Researcher: The target is a DUF3892 domain-containing protein from Bacillaceae: MNEQETFVAVQKNHEGAIINFKTSTGRVLSYRKAMMEIENGLIANASIFSDETGECSICATSSDRSIDELPLFF

The starting binder is a nanobody: QVQLQESGGGLVQPGGSLRLSCAASGSISGIDELGWYRQAPGKQREQVATIYRSGSTDYADSVKGRFTISRDNAKNTVYLQMNSLKPEDTAVYYCNALRARSGGTFRDSWGQGTQVTVSS

Structure prediction before any mutation:
């Protein structure tokens, strides 16, 4: 069974955009690195969503909560 | 969307130096991640260097101590100084800009790429 991590907190800039993700093991990932970890199957609670227009985002895998609602870290 | 144009690639001997430039069509001061990536034939694209809005930098292990990323916000330009070049640095080098947006979305811009060839 492969070990996966979760995103447990986010850091936002002054515009309210997520710029960093903290993992369950304490790693801090930039947005691009977070996308790479998701693409490699290493994050259990997030996926990359693309709508029909091609716009992409990092999203929770559960419909019950948003990645944007995770606790903030500083 | 900012448009990106790379320049400065070319043919160089091992041990040589090149400086890549990436000119942006608009302001780069608000862009969260600016970076250089490279792709050699038959390989996946890999990160080379990133400079963050904060000014901090991150490098691939294979280029640490040899390459330096920098930015000039007044000229809307990102640079990659490449020293002590090796044949394994041969690749197409791409400039990238990532702007984070509210709601967890982002905008991603890539240049067309510039060829760097390190060969005797």
């Amino acid at each position: 069974m492969n070990e996966q991590e979760t995103f447990v907190a986010v850091q936002k800039n002054h515009e309210g955009a997520i710029i960093n993700f903290k993992t369950s093991t304490g790693r801090v990932l930039s947005y691009r690195k977070a996308m790479m970890e998701i693409e490699n199957g290493l994050i259990a609670n997030a996926s990359i969503f693309s709508d029909e227009t091609g716009e992409c985002s990092i999203c929770a895998t559960s419909s019950d909560r948003s990645i944007d609602e995770l606790p903030l870290f500083f | 969307q900012v448009q990106l144009q790379e320049s400065g690639g070319g043919l160089v001997q091992p041990g040589g130096s090149l400086r890549l430039s990436c000119a942006a069509s608009g302001s780069i001061s608000g862009i969260d991640e600016l970076g250089w990536y490279r792709q050699a034939p038959g390989k996946q694209r890999e990160q080379v260097a990133t400079i963050y809005r904060s000014g901090s930098t991150d490098y691939a292990d294979s280029v640490k101590g040899r390459f330096t990323i920098s930015r000039d916000n007044a000229k809307n330009t990102v640079y990659l100084q490449m020293n002590s070049l090796k044949p394994e640095d041969t690749a197409v080098y791409y400039c990238n800009a990532l702007r984070a947006r509210s709601g967890g979305t982002f905008r991603d811009s890539w240049g067309q790429g510039t060829q760097v060839t390190v060969s005797s």

How does it sit?

Modeller: Numbering each chain sequentially, the binder's CDR1 meets target Asn13, Ile19 and the backbone of Tyr31 and Arg32. CDR2 reaches target Glu15, Ser30 and Lys33, while CDR3 covers the target's Tyr31 helix and Cys56 to Ile58 strand. All structures and outcomes here are predictions, and experiments might disagree.

Researcher: In CDR3, Thr105 rests on target Ser57, and Phe106 on target Tyr31, Met35 and Cys56. Is p.Thr105Arg + p.Phe106Tyr a stronger binder than the start?

Modeller: Yes, it is predicted stronger and becomes the template for further swaps. Arg105 forms a salt bridge with target Glu55, and Tyr106 adds a backbone hydrogen bond to target Cys56. Either could contribute.

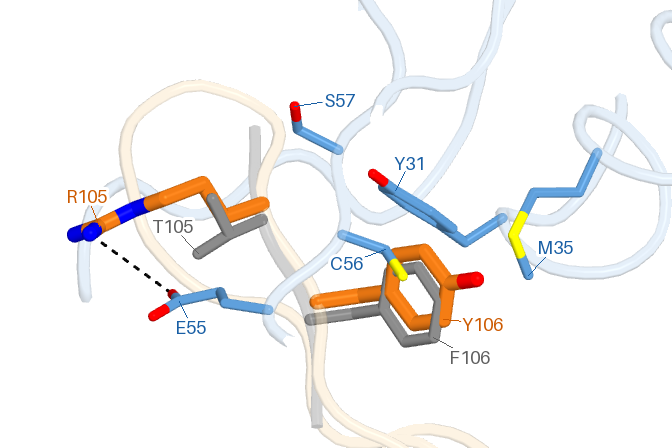
Swaps p.Thr105Arg + p.Phe106Tyr, with old side chains gray, new ones orange, and target residues including Tyr31, Glu55 and Cys56 blue. Dashes in these pictures mark polar contacts in a single prediction; the description keeps to bonds found in a majority of the models.

Researcher: The backbone of CDR3's Gly104 hydrogen-bonds to target Tyr31 and Ile58. Could p.Gly104Val weaken the interaction?

Modeller: Yes, weakening is predicted. Valine keeps both bonds and adds packing, but binder Asp32 loses its bond to target Asn13 and binder Arg105 loses packing. In this template, accommodating valine may cost more than it gains.

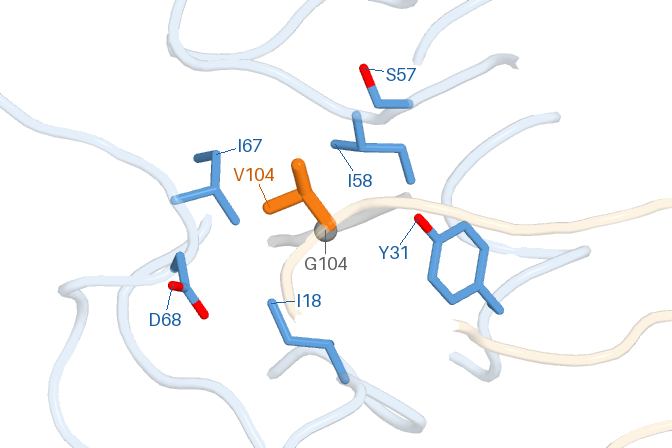
Swap p.Gly104Val beside target Tyr31, Ile58 and Asp68.

Researcher: CDR2's Asp58 forms a salt bridge with target Lys33. Is the p.Asp58Met mutant predicted to bind more strongly?

Modeller: No, it is predicted to bind more weakly. Methionine finds no lasting contact, suggesting the charge pair matters.

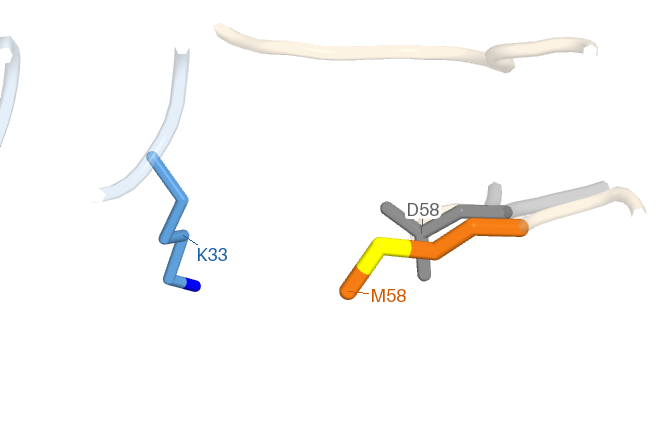
Swap p.Asp58Met beside target Lys33.

Researcher: CDR1's Asp32 hydrogen-bonds to target Asn13, and CDR3's Ala100 grazes target Ala17 to Ile19. How would you describe the impact of p.Asp32Glu + p.Ala100Pro?

Modeller: Positive, by prediction, so both enter the template. Glu32 lies against target Ile19, and Pro100 against target Tyr31. Proline may also stiffen the loop, though the two contributions cannot be separated.

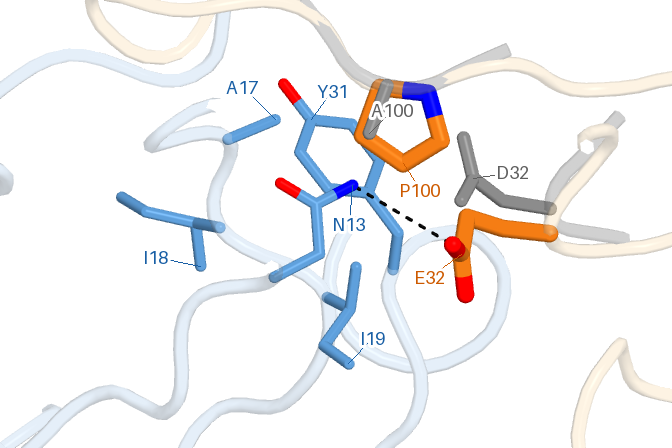
Swaps p.Asp32Glu + p.Ala100Pro with target Asn13, Ile19 and Tyr31.

Researcher: Binder Arg105 pairs with target Glu55 and touches target Ser57. Should I expect p.Arg105Lys to change binding?

Modeller: Expect it to stay about the same; the template keeps arginine. Lysine contacts target Glu55 without the salt bridge, so that bridge seems dispensable.

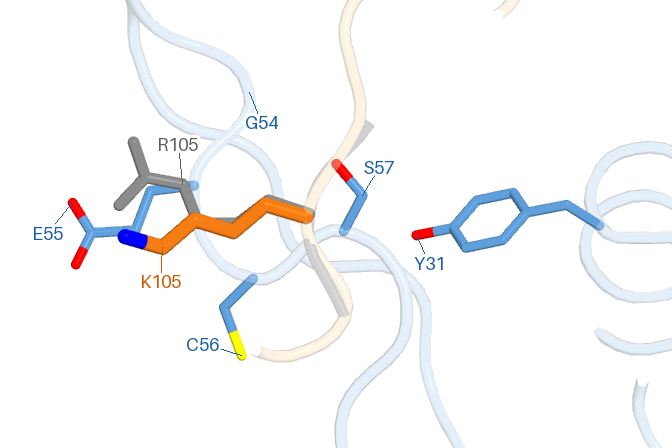
Swap p.Arg105Lys with target Glu55 and Ser57.

Researcher: In CDR1, Glu32 touches target Ile19, and Glu33 hydrogen-bonds to the backbone of target Tyr31 and Arg32. Which way does binding move with p.Glu32Asp + p.Glu33Phe?

Modeller: Sharply downward in the prediction, with no reliable placement of the binder. Phenylalanine cannot make those hydrogen bonds, a plausible cause, though both positions change.

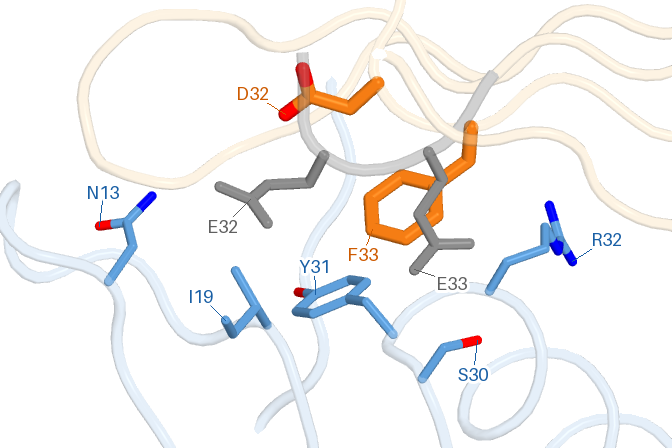
Swaps p.Glu32Asp + p.Glu33Phe with target Ile19, Tyr31 and Arg32.

Researcher: Binder Glu33 holds that backbone while Asp58 pairs with target Lys33. Is p.Glu33Tyr + p.Asp58Gln stronger than the template?

Modeller: No, it is predicted far weaker, and how it docks is uncertain. Removing both carboxylates probably removes two polar anchors.

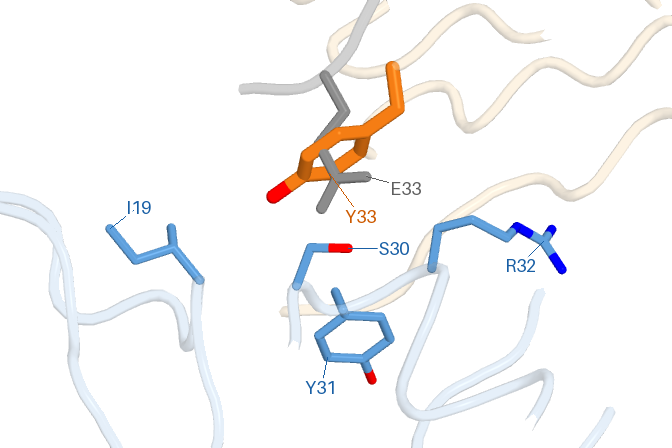
Swap p.Glu33Tyr with target Ser30, Tyr31 and Arg32.

Researcher: CDR2's Tyr52 leans on target Ser30, and binder Tyr106 on target Tyr31, Met35, Cys56 and Ser57. Could p.Tyr52Phe + p.Tyr106Trp weaken the interaction?

Modeller: Unlikely; modelled binding stays similar, and the template stands. Phe52 still meets target Ser30. Trp106 hydrogen-bonds to target Tyr31, but binder Gly104 loses its backbone bonds, so gains and losses may cancel.

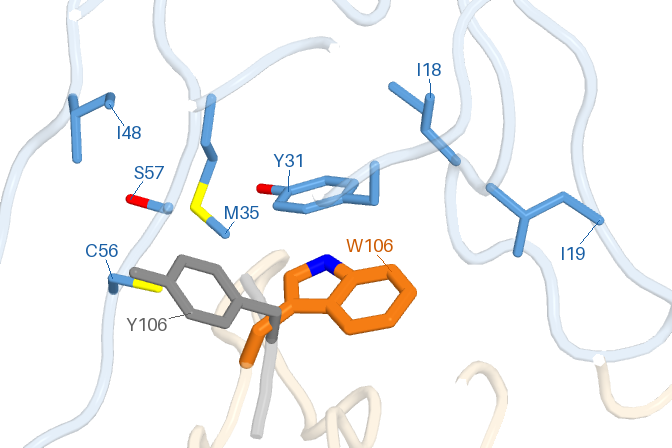
Swap p.Tyr106Trp with target Ile19, Tyr31 and Cys56.

Researcher: Is p.Glu33Asp + p.Asp58Trp, replacing the binder's links to the target's helix backbone and Lys33, predicted to bind more strongly?

Modeller: No, far more weakly, with no dependable arrangement predicted. Aspartate may be too short to reach the backbone, and tryptophan cannot form a salt bridge.

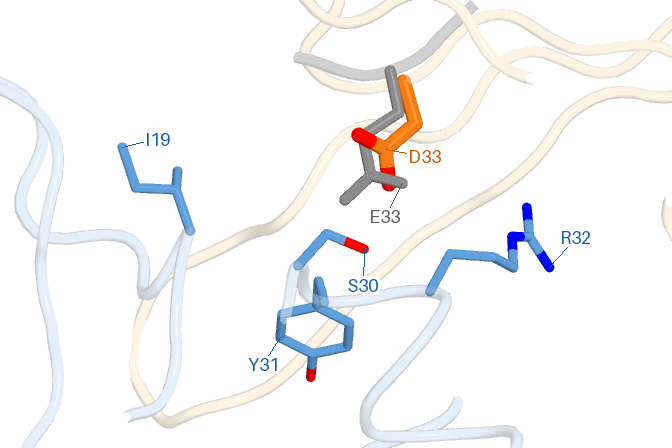
Swap p.Glu33Asp with target Ile19, Tyr31 and Arg32.

Researcher: Binder Glu33 bonds to target Tyr31 and Arg32, while binder Tyr106 touches both helix and strand. What is the impact of p.Glu33Asn + p.Tyr106Trp?

Modeller: Strongly negative, as computed. The binder shifts, Asn33 keeps only the bond to target Arg32, and binder Gly104 loses its bonds. Since Trp106 is tolerated alongside Phe52, suspicion falls on losing glutamate.

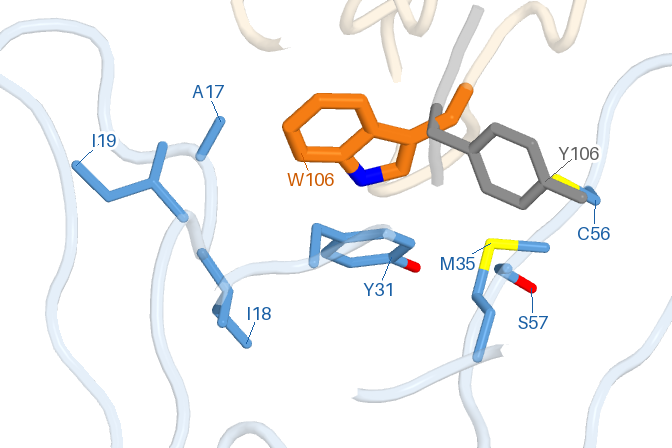
Swap p.Tyr106Trp with target Tyr31, Met35 and Cys56.

Researcher: Binder Asp58 pairs with target Lys33, and CDR3's Leu98 sits against target Tyr31 and Arg32. Should p.Asp58Leu + p.Leu98Trp leave binding intact?

Modeller: Expect a large change for the worse. No trustworthy docking emerges; the lost charge, crowding by tryptophan, or both could be responsible.

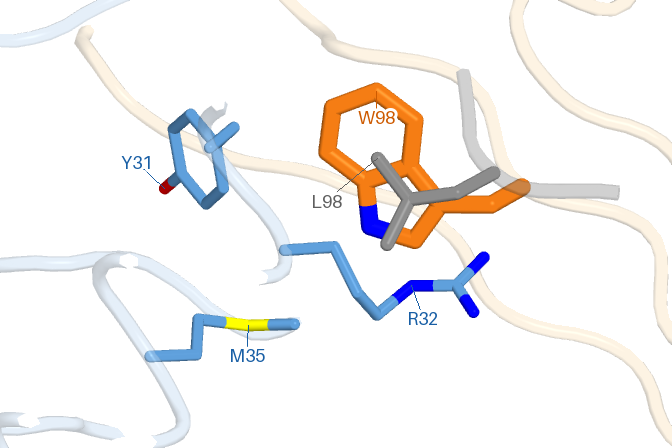
Swap p.Leu98Trp with target Tyr31, Arg32 and Met35.

Researcher: CDR3's Arg101 only brushes target Ala17 and Ile18. Which direction does binding move with p.Arg101Glu?

Modeller: Nowhere; predicted binding stays flat, and arginine remains. Glutamate brushes the same residues, so the position seems too peripheral for charge reversal to matter.

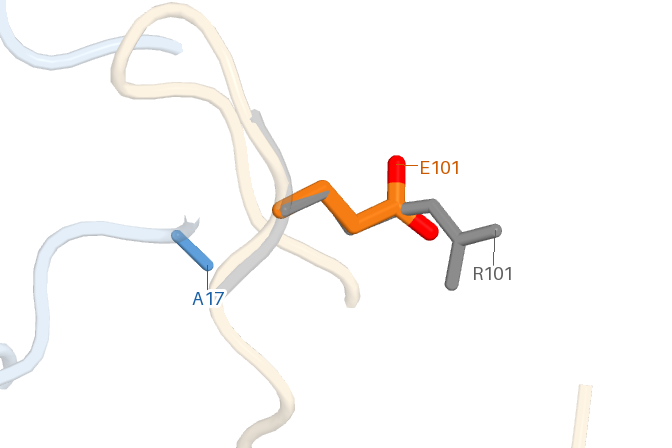
Swap p.Arg101Glu beside target Ala17.

Researcher: In CDR3, Asn96 hydrogen-bonds to target Arg32, and Leu98 contacts target Tyr31 and Arg32. Is p.Asn96Tyr + p.Leu98Met a stronger binder?

Modeller: No, it is modelled as weaker. Tyr96 merely rests on target Arg32, Met98 contacts only target Tyr31, and binder Asp108 loses its salt bridge to target Arg32. That arginine seems to need polar partners.

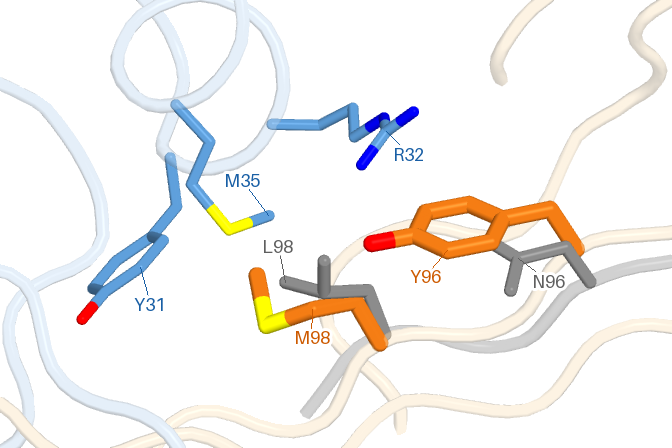
Swaps p.Asn96Tyr + p.Leu98Met with target Tyr31 and Arg32.

Researcher: Binder Tyr52 covers target Ser30, and Asn96 bonds to target Arg32. Could p.Tyr52Ile + p.Asn96Gly weaken the interaction?

Modeller: Yes, a large loss is predicted. Ile52 only skims target Asn20, Gly96 has no stable contact, and binder Glu33 loses its bond to target Tyr31. New bonds, including framework Tyr37 to target Arg32, apparently cannot compensate.

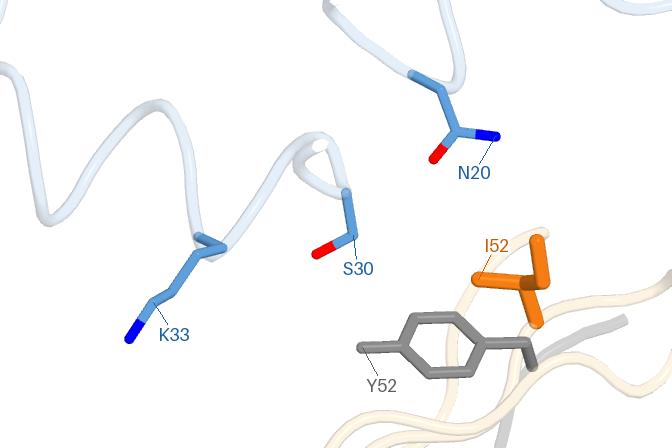
Swap p.Tyr52Ile with target Asn20 and Ser30.

Researcher: Binder Tyr106 nestles against target Tyr31, Met35, Cys56 and Ser57. Is the p.Tyr106Ala mutant predicted to bind more strongly?

Modeller: Yes, it is predicted stronger and becomes the template. Alanine still touches target Tyr31 and keeps the backbone bond to target Cys56, while binder Pro100 gains target Ile19. Less bulk may let the loop settle, though the contacts do not fully explain the gain.

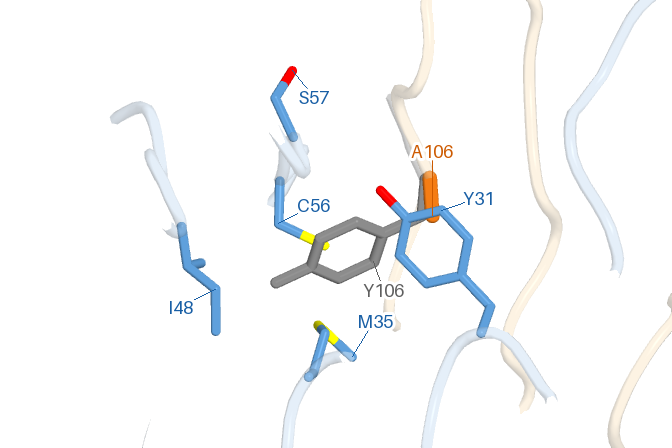
Swap p.Tyr106Ala with target Tyr31, Met35 and Cys56.

Researcher: Binder Glu33 still holds the backbone of target Tyr31 and Arg32. How would you describe p.Glu33Asp alone?

Modeller: Strongly negative for predicted binding. Aspartate keeps the charge but makes no persistent contact. It is one methylene shorter, which suggests reach is essential.

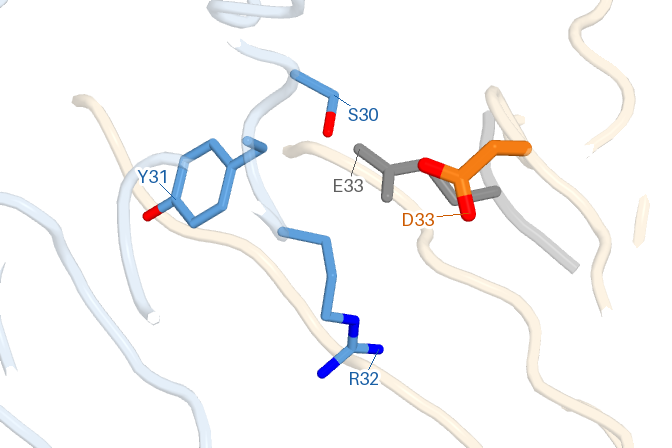
Swap p.Glu33Asp with target Ser30, Tyr31 and Arg32.

Researcher: CDR3's Ser102 skims target Glu15 to Ala17, and Gly104 bonds to target Tyr31 and Ile58. Should I expect p.Ser102Arg + p.Gly104Val to change binding?

Modeller: Expect it to stay intact; neither swap is kept. Arg102 remains marginal, while Val104 keeps the backbone bonds and lies against target Ile58, Ile67 and Asp68. Valine's earlier penalty does not show, perhaps because of the changed template or the accompanying swap.

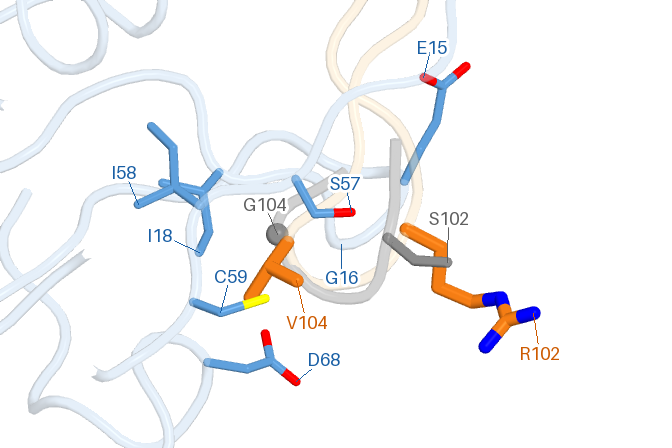
Swaps p.Ser102Arg + p.Gly104Val with target Glu15, Ile58 and Asp68.

Researcher: Binder Arg105, now beside Ala106, forms a salt bridge with target Glu55. Which way does binding move with p.Arg105Lys here?

Modeller: It stays level in the prediction, so arginine remains. Lysine again touches target Glu55, suggesting either long, positive side chain serves.

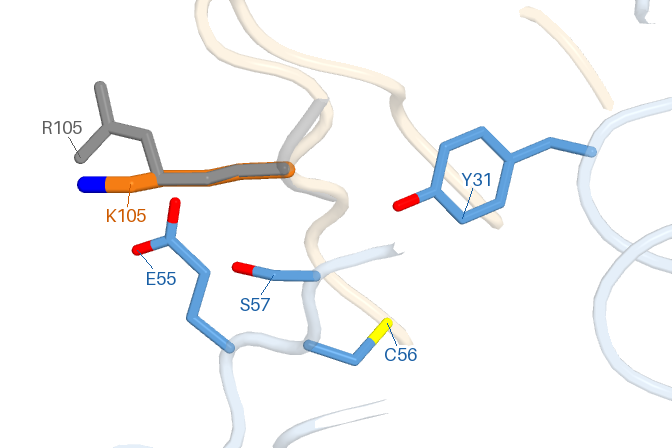
Swap p.Arg105Lys with target Glu55, Cys56 and Ser57.

Researcher: Which design comes out best overall?

Modeller: The one carrying p.Asp32Glu + p.Ala100Pro + p.Thr105Arg + p.Phe106Ala: QVQLQESGGGLVQPGGSLRLSCAASGSISGIEELGWYRQAPGKQREQVATIYRSGSTDYADSVKGRFTISRDNAKNTVYLQMNSLKPEDTAVYYCNALRPRSGGRARDSWGQGTQVTVSS

It is predicted to bind far better than the start, with moderate confidence in its interface.

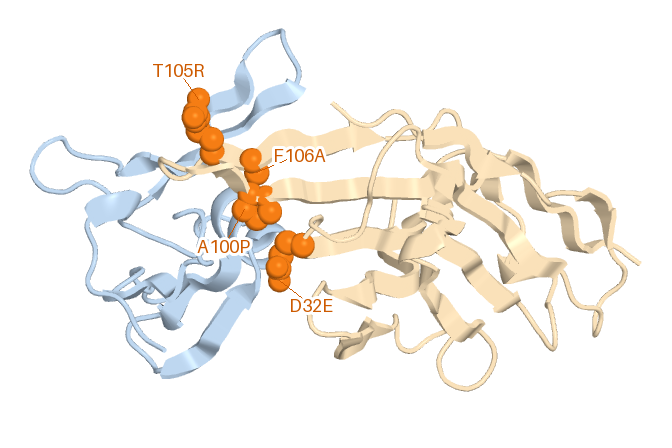
The final complex, with the target pale blue, the binder pale orange and side chains that differ from the start as orange spheres.

Researcher: What does this target want from a binder?

Modeller: The predictions favor precise polar partners for its helix. Foremost is binder Glu33, long enough to reach the backbone of target Tyr31 and Arg32; every mutant replacing it fares far worse. Binder Asp58 supplies an acid for target Lys33, while binder Asn96 and Asp108 hold target Arg32. An aromatic ring at binder position 52 and leucine at 98 look worth keeping, though that evidence, like that for Asn96, comes from paired swaps.

Along the target strand, they favor backbone bonds from binder positions 104 and 106, with small alanine at 106 and arginine or lysine at 105 facing target Glu55. Binder Glu32 and Pro100 help as a pair near target Ile19, while binder positions 101 and 102 appear tolerant. Avoid shortening binder Glu33, neutralizing binder Asp58 or trading polar contacts for bulk, since extra packing alone does not reliably improve predicted binding.